# Swapping side chains in a minibinder for a Dechloromonas OmpA-like protein

The target is an OmpA-like domain-containing protein from Dechloromonas, possibly just one domain of it: MPVLCLLTACAGQPSIAPSAPDKKGKRPAAVQVDEGKPLSEAQVIAAVDDEKSIYFASGQTMVDEPGKQKLQLHAARLKENPKLQVRLVGYTDDRGSSSYNLLIAEQRVDAVFRLLRSYGVPARQLQRYALGGEKNSNNCTSPACLAKMRRVELIDKE

The starting design is a 92-residue minibinder: MTKEELLERHFRAAERAYAEAGIEPVDGATRERLLRLLRRIAAEMPVEMGLQLLTLAMGRAYEDGDIDAAERLVRRMLREHRRAARRDRGAN

The site is mostly helical. At one end, the target's S98, S99 and Y100 lead into a greasy patch around L102, L103 and I104. Next come E106, Q107, D110, F113 and R114, with R128 and A130 on a strand alongside. The binder faces this surface with helices 3 and 4.

All structures and outcomes here are computed, and none has been measured. Each mutant is built on the best design so far and compared with it, and its swaps are dropped unless stated otherwise.

## L51→E

The binder's L51, in helix 3, has no lasting contact with the target. Is L51→E an upgrade?

Yes, it is a predicted upgrade, and the swap is carried forward. E51 makes no lasting contact either. The binder shifts, and its E80 stops resting against the target's S98. The contacts do not explain the gain.

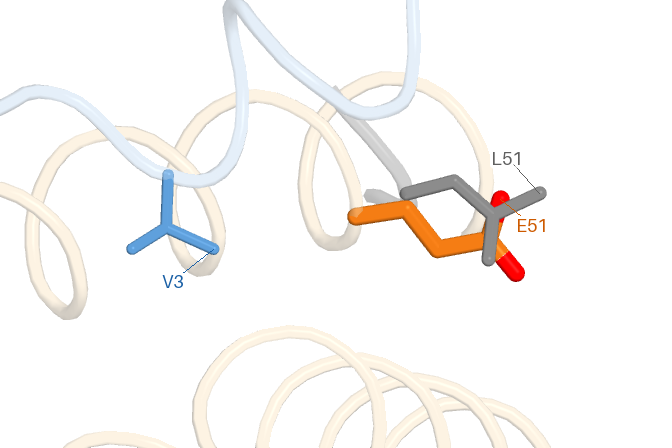
L51→E with the target's V3, showing the old side chain in gray, the new one in orange and target residues in blue. These views use one predicted model apiece and draw its polar contacts as dashes; the description keeps to bonds found in a majority of the models.

## E63→M

The binder's E63, in helix 3, forms a salt bridge with the target's R114. If we introduce E63→M, should we expect the binder to improve?

No, expect a steep decline. The mutant cannot be placed on the target with confidence. Methionine has the length to reach an arginine but no charge to pair with it, so the missing salt bridge is the likely cause.

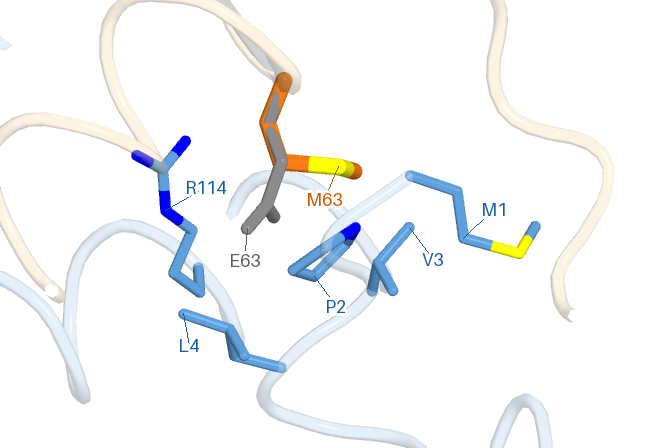
E63→M, overlaid on the earlier pose, with the target's R114 and M1 to L4.

## G59→L and R87→N

The binder's G59, in helix 3, grazes the target's R114, while R87, in helix 4, hydrogen-bonds to the target's S98. Do G59→L and R87→N favour or disfavour binding?

They strongly disfavour predicted binding. L59 presses against R114, the shorter N87 loses hold of S98, and the binder shifts. Leucine may crowd an arginine that needs acidic partners, but the lost hydrogen bond could also be responsible.

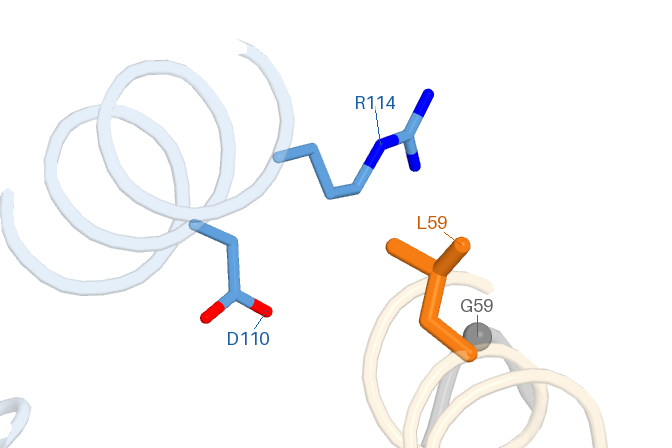
G59→L with the target's D110 and R114.

## R60→F and D64→E

In helix 3, the binder's R60 forms salt bridges with the target's E106 and D110, lies against its R128 and is also near its R114. The binder's D64 pairs with both of those arginines. How do R60→F and D64→E alter recognition of the target?

Predicted recognition worsens sharply, and no reliable binding arrangement emerges. Phenylalanine cannot balance the target's acids, which seems the larger disruption. E64 keeps its charge, though its extra length might also matter.

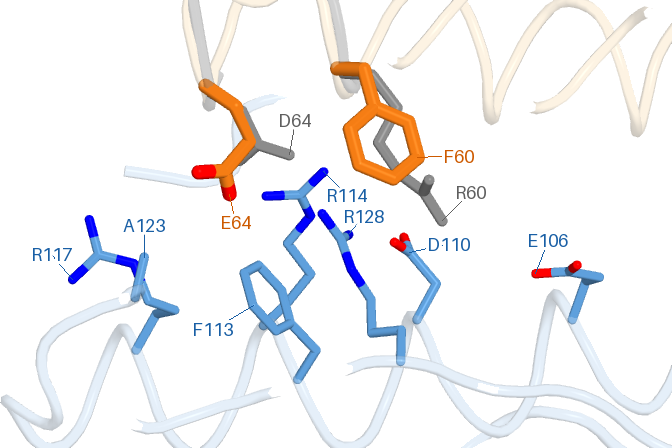
R60→F and D64→E, overlaid on the earlier pose, with target residues including E106, D110, R114 and R128.

## D64→N and D88→Q

The binder's D64 bridges the target's R114 and R128, while D88, in helix 4, only brushes the target's S97 and S98. Do D64→N and D88→Q make the association less stable?

Yes, it is predicted to become much less stable, and the binder's placement is uncertain. Asparagine has nearly the shape of aspartate without the charge. Given D88's marginal contact, the loss of charge at 64 is the likelier cause, although neither swap is isolated.

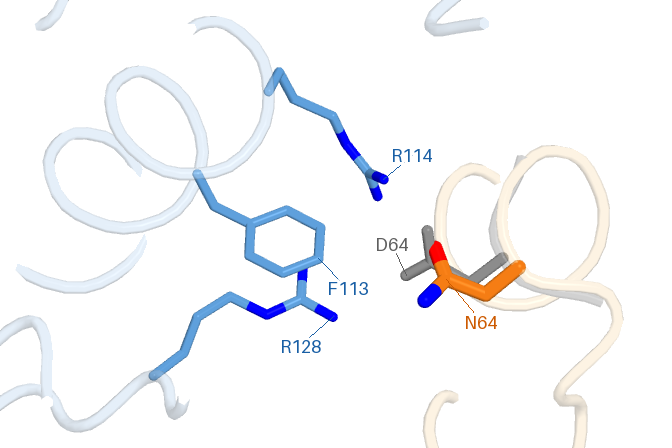
D64→N, overlaid on the earlier pose, with the target's F113, R114 and R128.

## A21→V and R60→L

The binder's A21 sits in helix 1, off the interface, while its R60 pairs with the target's E106 and D110. Is A21→V with R60→L an upgrade?

No, it is a large predicted downgrade, with no dependable fit to the target. Leucine removes a positive charge from beside the target's arginines, but gives up the salt bridges too. As with phenylalanine, the pairing probably outweighs the repulsion, though V21 may contribute.

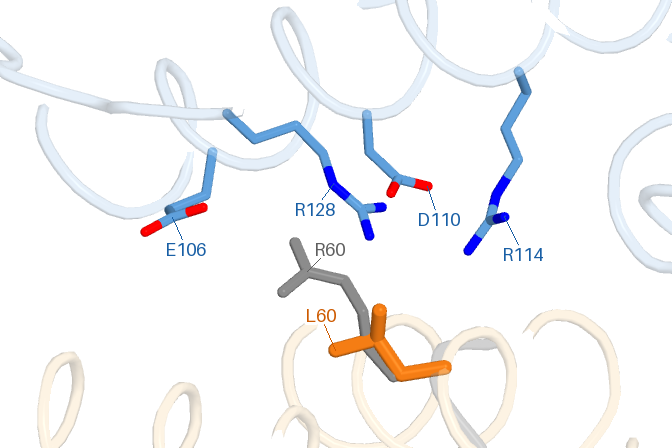
R60→L, overlaid on the earlier pose, with the target's E106, D110, R114 and R128.

## I23→M

The binder's I23 lies in a loop and keeps no contact with the target. If we introduce I23→M, should we expect an improvement?

No, expect a decline. M23 just reaches the target's V3, and the binder shifts. Its Q52 gains a hydrogen bond to the target's Q107, and its E80 settles against the target's S98 again. These added contacts leave the decline unexplained.

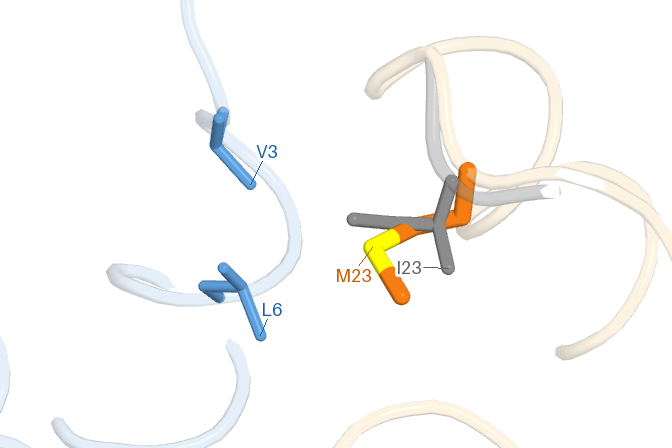
I23→M, with the earlier binder overlaid on the new pose, beside the target's V3 and L6.

## E63→R

The binder's E63 offers a negative charge to the target's R114. Does E63→R favour or disfavour binding?

It is predicted to disfavour binding heavily, and the mutant finds no convincing position on the target. An arginine facing R114 would replace attraction with repulsion. Since neutral methionine also fares badly, losing the acid may be explanation enough.

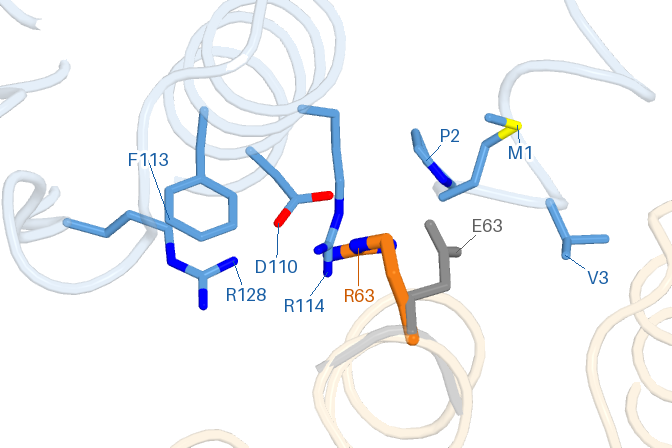
E63→R, overlaid on the earlier pose, with target residues including D110, F113, R114 and R128.

## Q52→L and A84→V

The binder's Q52, in helix 3, rests against the target's L103 and Q107. Its A84, in helix 4, lies against the target's S98 and S99. How do Q52→L and A84→V alter recognition?

Recognition worsens in the prediction. L52 keeps Q107 but trades L103 for the target's Y100, and V84 keeps only S98. Leucine cannot hydrogen-bond to Q107, and branched valine suits a helix less well than alanine. Either could account for the loss.

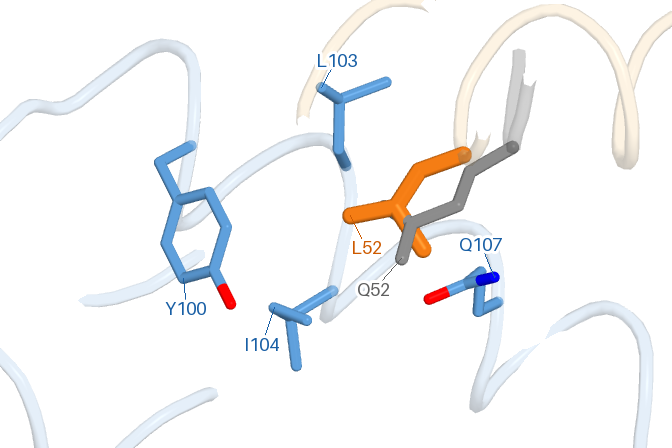
Q52→L with the target's Y100, L103, I104 and Q107.

## M49→I and M77→N

The binder's M49, in helix 3, covers the target's S99, Y100 and L103. Its M77, in helix 4, covers the target's L102 and L103. Do M49→I and M77→N make the association less stable?

Yes, predicted stability falls steeply. I49 only skims L103, while N77 keeps L102 and hydrogen-bonds to the target's E106. The binder's H81 loses the target's S99, although Q52 gains its bond to Q107 and E80 regains close contact with S98. Both swaps uncover L103, and polar contacts probably cannot repay that lost hydrophobic burial.

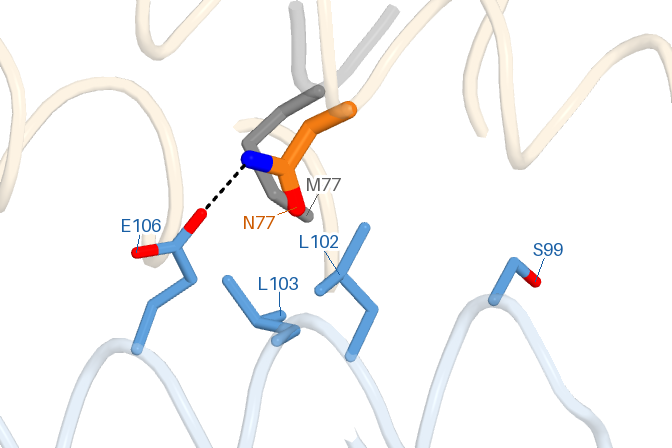
M77→N with the target's S99, L102, L103 and E106.

## A19→R and D88→A

The binder's A19, in helix 1, is clear of the target, and its D88 lightly touches the target's S97 and S98. Is A19→R with D88→A an upgrade?

Yes, the prediction is an upgrade, and both swaps join E51 in the best design so far. Neither new residue holds a contact, but the binder's E80 nestles against S98 again. Alanine may steady helix 4 better than aspartate, though R19 could equally be responsible.

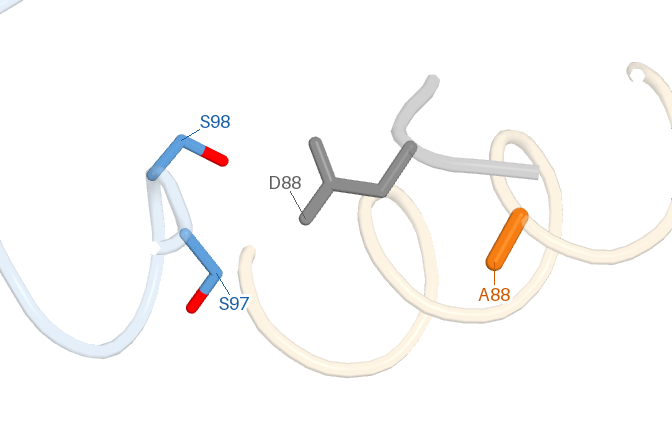
D88→A with the target's S97 and S98.

## M77→L and A84→V

The binder's M77 lies over the target's L102 and L103, and its A84 now just grazes the target's S98 and S99. If we introduce M77→L and A84→V, should we expect an improvement?

No, expect a decline. L77 keeps both leucine contacts, and V84 leans on the target's S97. The binder's Q52 also hydrogen-bonds to the target's Q107, and its L56 reaches the target's E106. The contacts show no clear fault, but V84 is a suspect, since the earlier mutant carrying it also declines.

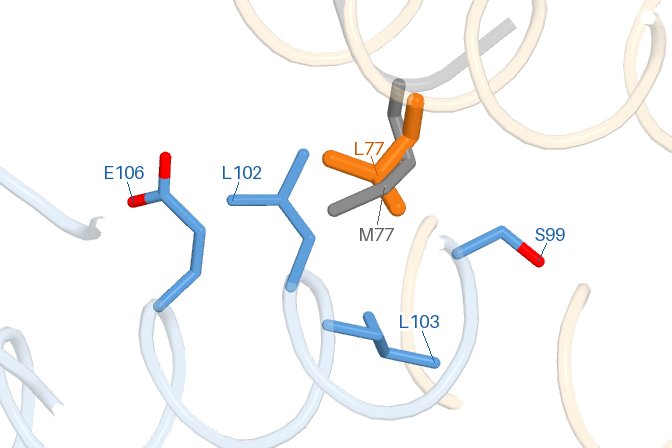
M77→L with the target's S99, L102, L103 and E106.

## R75→N and A84→V

In helix 4, the binder's R75 has no regular target partner, and A84 sits at the edge of the target's S98 and S99. Do R75→N and A84→V favour or disfavour binding?

They disfavour modelled binding by a wide margin. N75 stays off the target, and V84 again meets the target's S97. Both new residues are poorer helix formers than those they replace, so helix 4 may suffer. Valine at 84 accompanies a decline with each partner swap, but is never isolated.

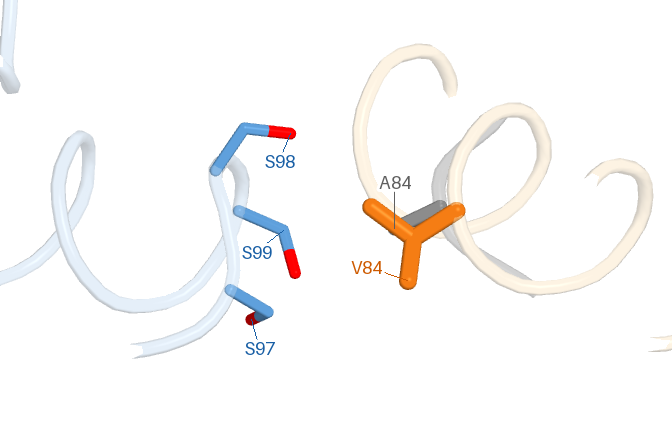
A84→V with the target's S97, S98 and S99.

## M58→Q and M77→L

The binder's M58, in helix 3, makes no persistent target contact, while its M77 covers the target's L102 and L103. How do M58→Q and M77→L alter recognition?

Predicted recognition improves, and both swaps are carried forward. Q58 stays off the target, and L77 preserves the hydrophobic cover. The binder's Q52 hydrogen-bonds to the target's Q107, and L56 extends to the target's E106. The same contacts appear when L77 comes with V84, so they cannot settle the outcome alone. The contrast suggests that Q58 helps, V84 hurts, or both.

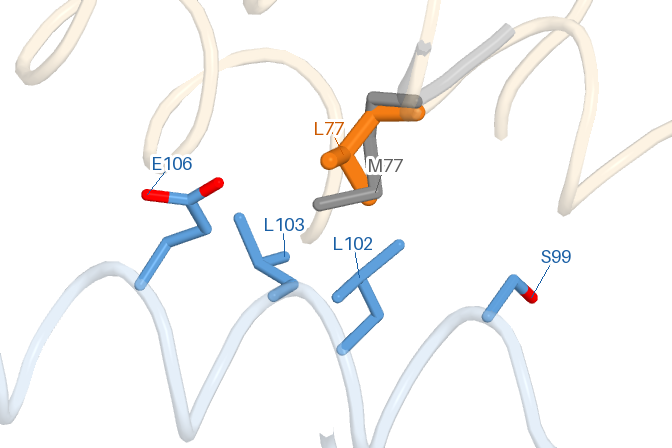
M77→L with the target's S99, L102, L103 and E106.

## E63→S and E80→D

The binder's E63 lies along the target's R114 and pairs with its charge. The binder's E80, in helix 4, hydrogen-bonds to the target's S98 and fits against S98, S99 and L102. Do E63→S and E80→D make the association less stable?

Yes, the modelled association is far less stable. S63 scarcely reaches R114. D80 keeps the hydrogen bond and L102 but loses its close fit to the serines, and the binder's M49 slips off the target's Y100 and L103. Losing the acid at 63 could suffice, so the cost of D80 is unclear.

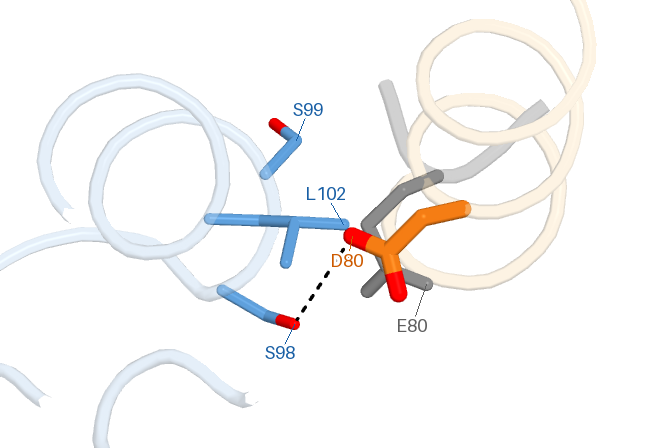
E80→D with the target's S98, S99 and L102.

## L56→E and A84→K

The binder's L56, in helix 3, lies across the target's E106, Q107 and D110, and its A84 brushes the target's S98 and S99. Is L56→E with A84→K an upgrade?

No, it is a severe predicted downgrade. The binder docks differently, with E56 against the target's A111 and R114, and K84 faintly touching the target's Q60. In the old arrangement, E56 would face acidic residues, so repulsion plausibly drives the move. The bulk of K84 may add to it.

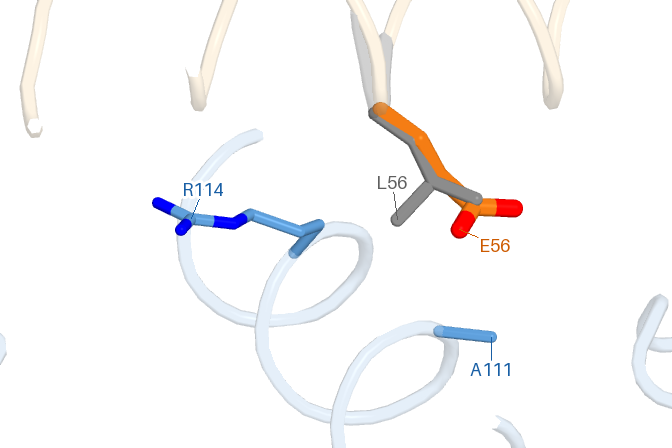
L56→E, with the earlier binder overlaid on the new pose, beside the target's A111 and R114.

## E63→Q

The binder's E63 holds the target's R114 through close contact and a salt bridge. If we introduce E63→Q, should we expect an improvement?

No, expect a large decline. Q63 keeps no target contact, the binder shifts, and its Q52 loses the hydrogen bond to the target's Q107. Glutamine nearly matches glutamate in size and shape, making this the clearest evidence that charge is what matters here.

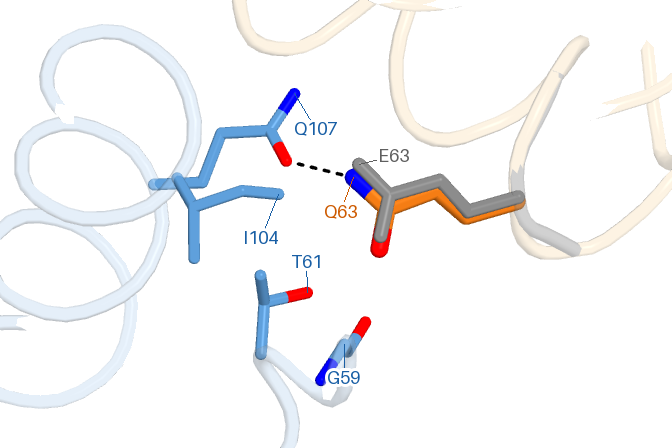
E63→Q, with the earlier binder overlaid on the new pose, beside the target's G59, T61, I104 and Q107.

## D27→S and A85→V

Neither the binder's D27, in a loop, nor its A85, in helix 4, stays in touch with the target. Do D27→S and A85→V favour or disfavour binding?

They do neither, as predicted binding is about the same, and they are not kept. Both new residues also remain off the interface, which probably explains the tolerance.

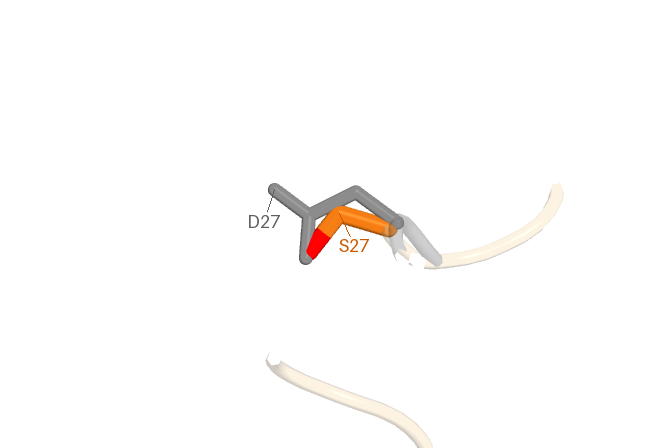
D27→S, with no target residue close enough to draw.

## The final design

The best design overall carries A19→R, L51→E, M58→Q, M77→L and D88→A: MTKEELLERHFRAAERAYREAGIEPVDGATRERLLRLLRRIAAEMPVEMGEQLLTLAQGRAYEDGDIDAAERLVRRLLREHRRAARRARGAN

Its modelled interface is confident, and it is predicted to bind far better than the starting design. Of the new residues, only L77 keeps contact with the target, so much of the gain may be indirect.

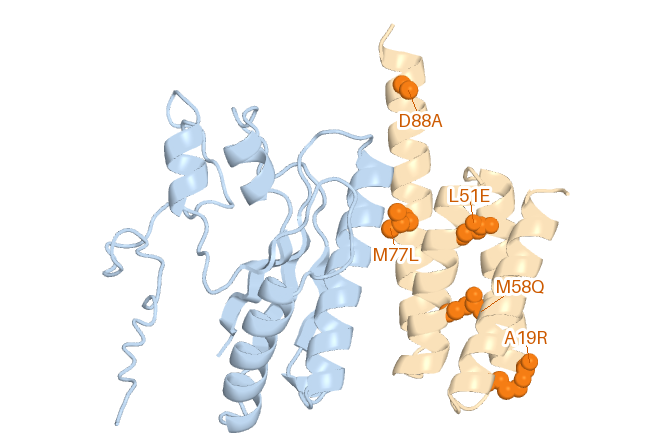
The final complex, with the target in pale blue, the binder in pale orange and the changed side chains as orange spheres.

## What this target wants from a binder

The predictions favour matched charges along binder helix 3. The firmest case is glutamate at 63, facing the target's R114, where methionine, arginine and glutamine each bring a large decline alone. Paired swaps also support arginine at 60 for the target's E106 and D110, and aspartate at 64 for its R114 and R128.

Over the target's L102 and L103, they favour hydrophobic cover, with methionine at binder position 49 and leucine or methionine at 77, supported by L53. Nearby, the binder's L56 and L73 lie against the target's E106, Q52 hydrogen-bonds to Q107, and R76 pairs with E106 and bonds to the backbone of A130. At the target's S98 and S99, the favoured design keeps the hydrogen bonds from binder E80, H81 and R87, with a small alanine at 84.

The predictions argue most firmly against removing the acid at 63. More tentatively, because these swaps come in pairs, they argue against neutralising 60 or 64, uncovering the target's L103, placing an acid at 56, or adding bulk at 59 or 84.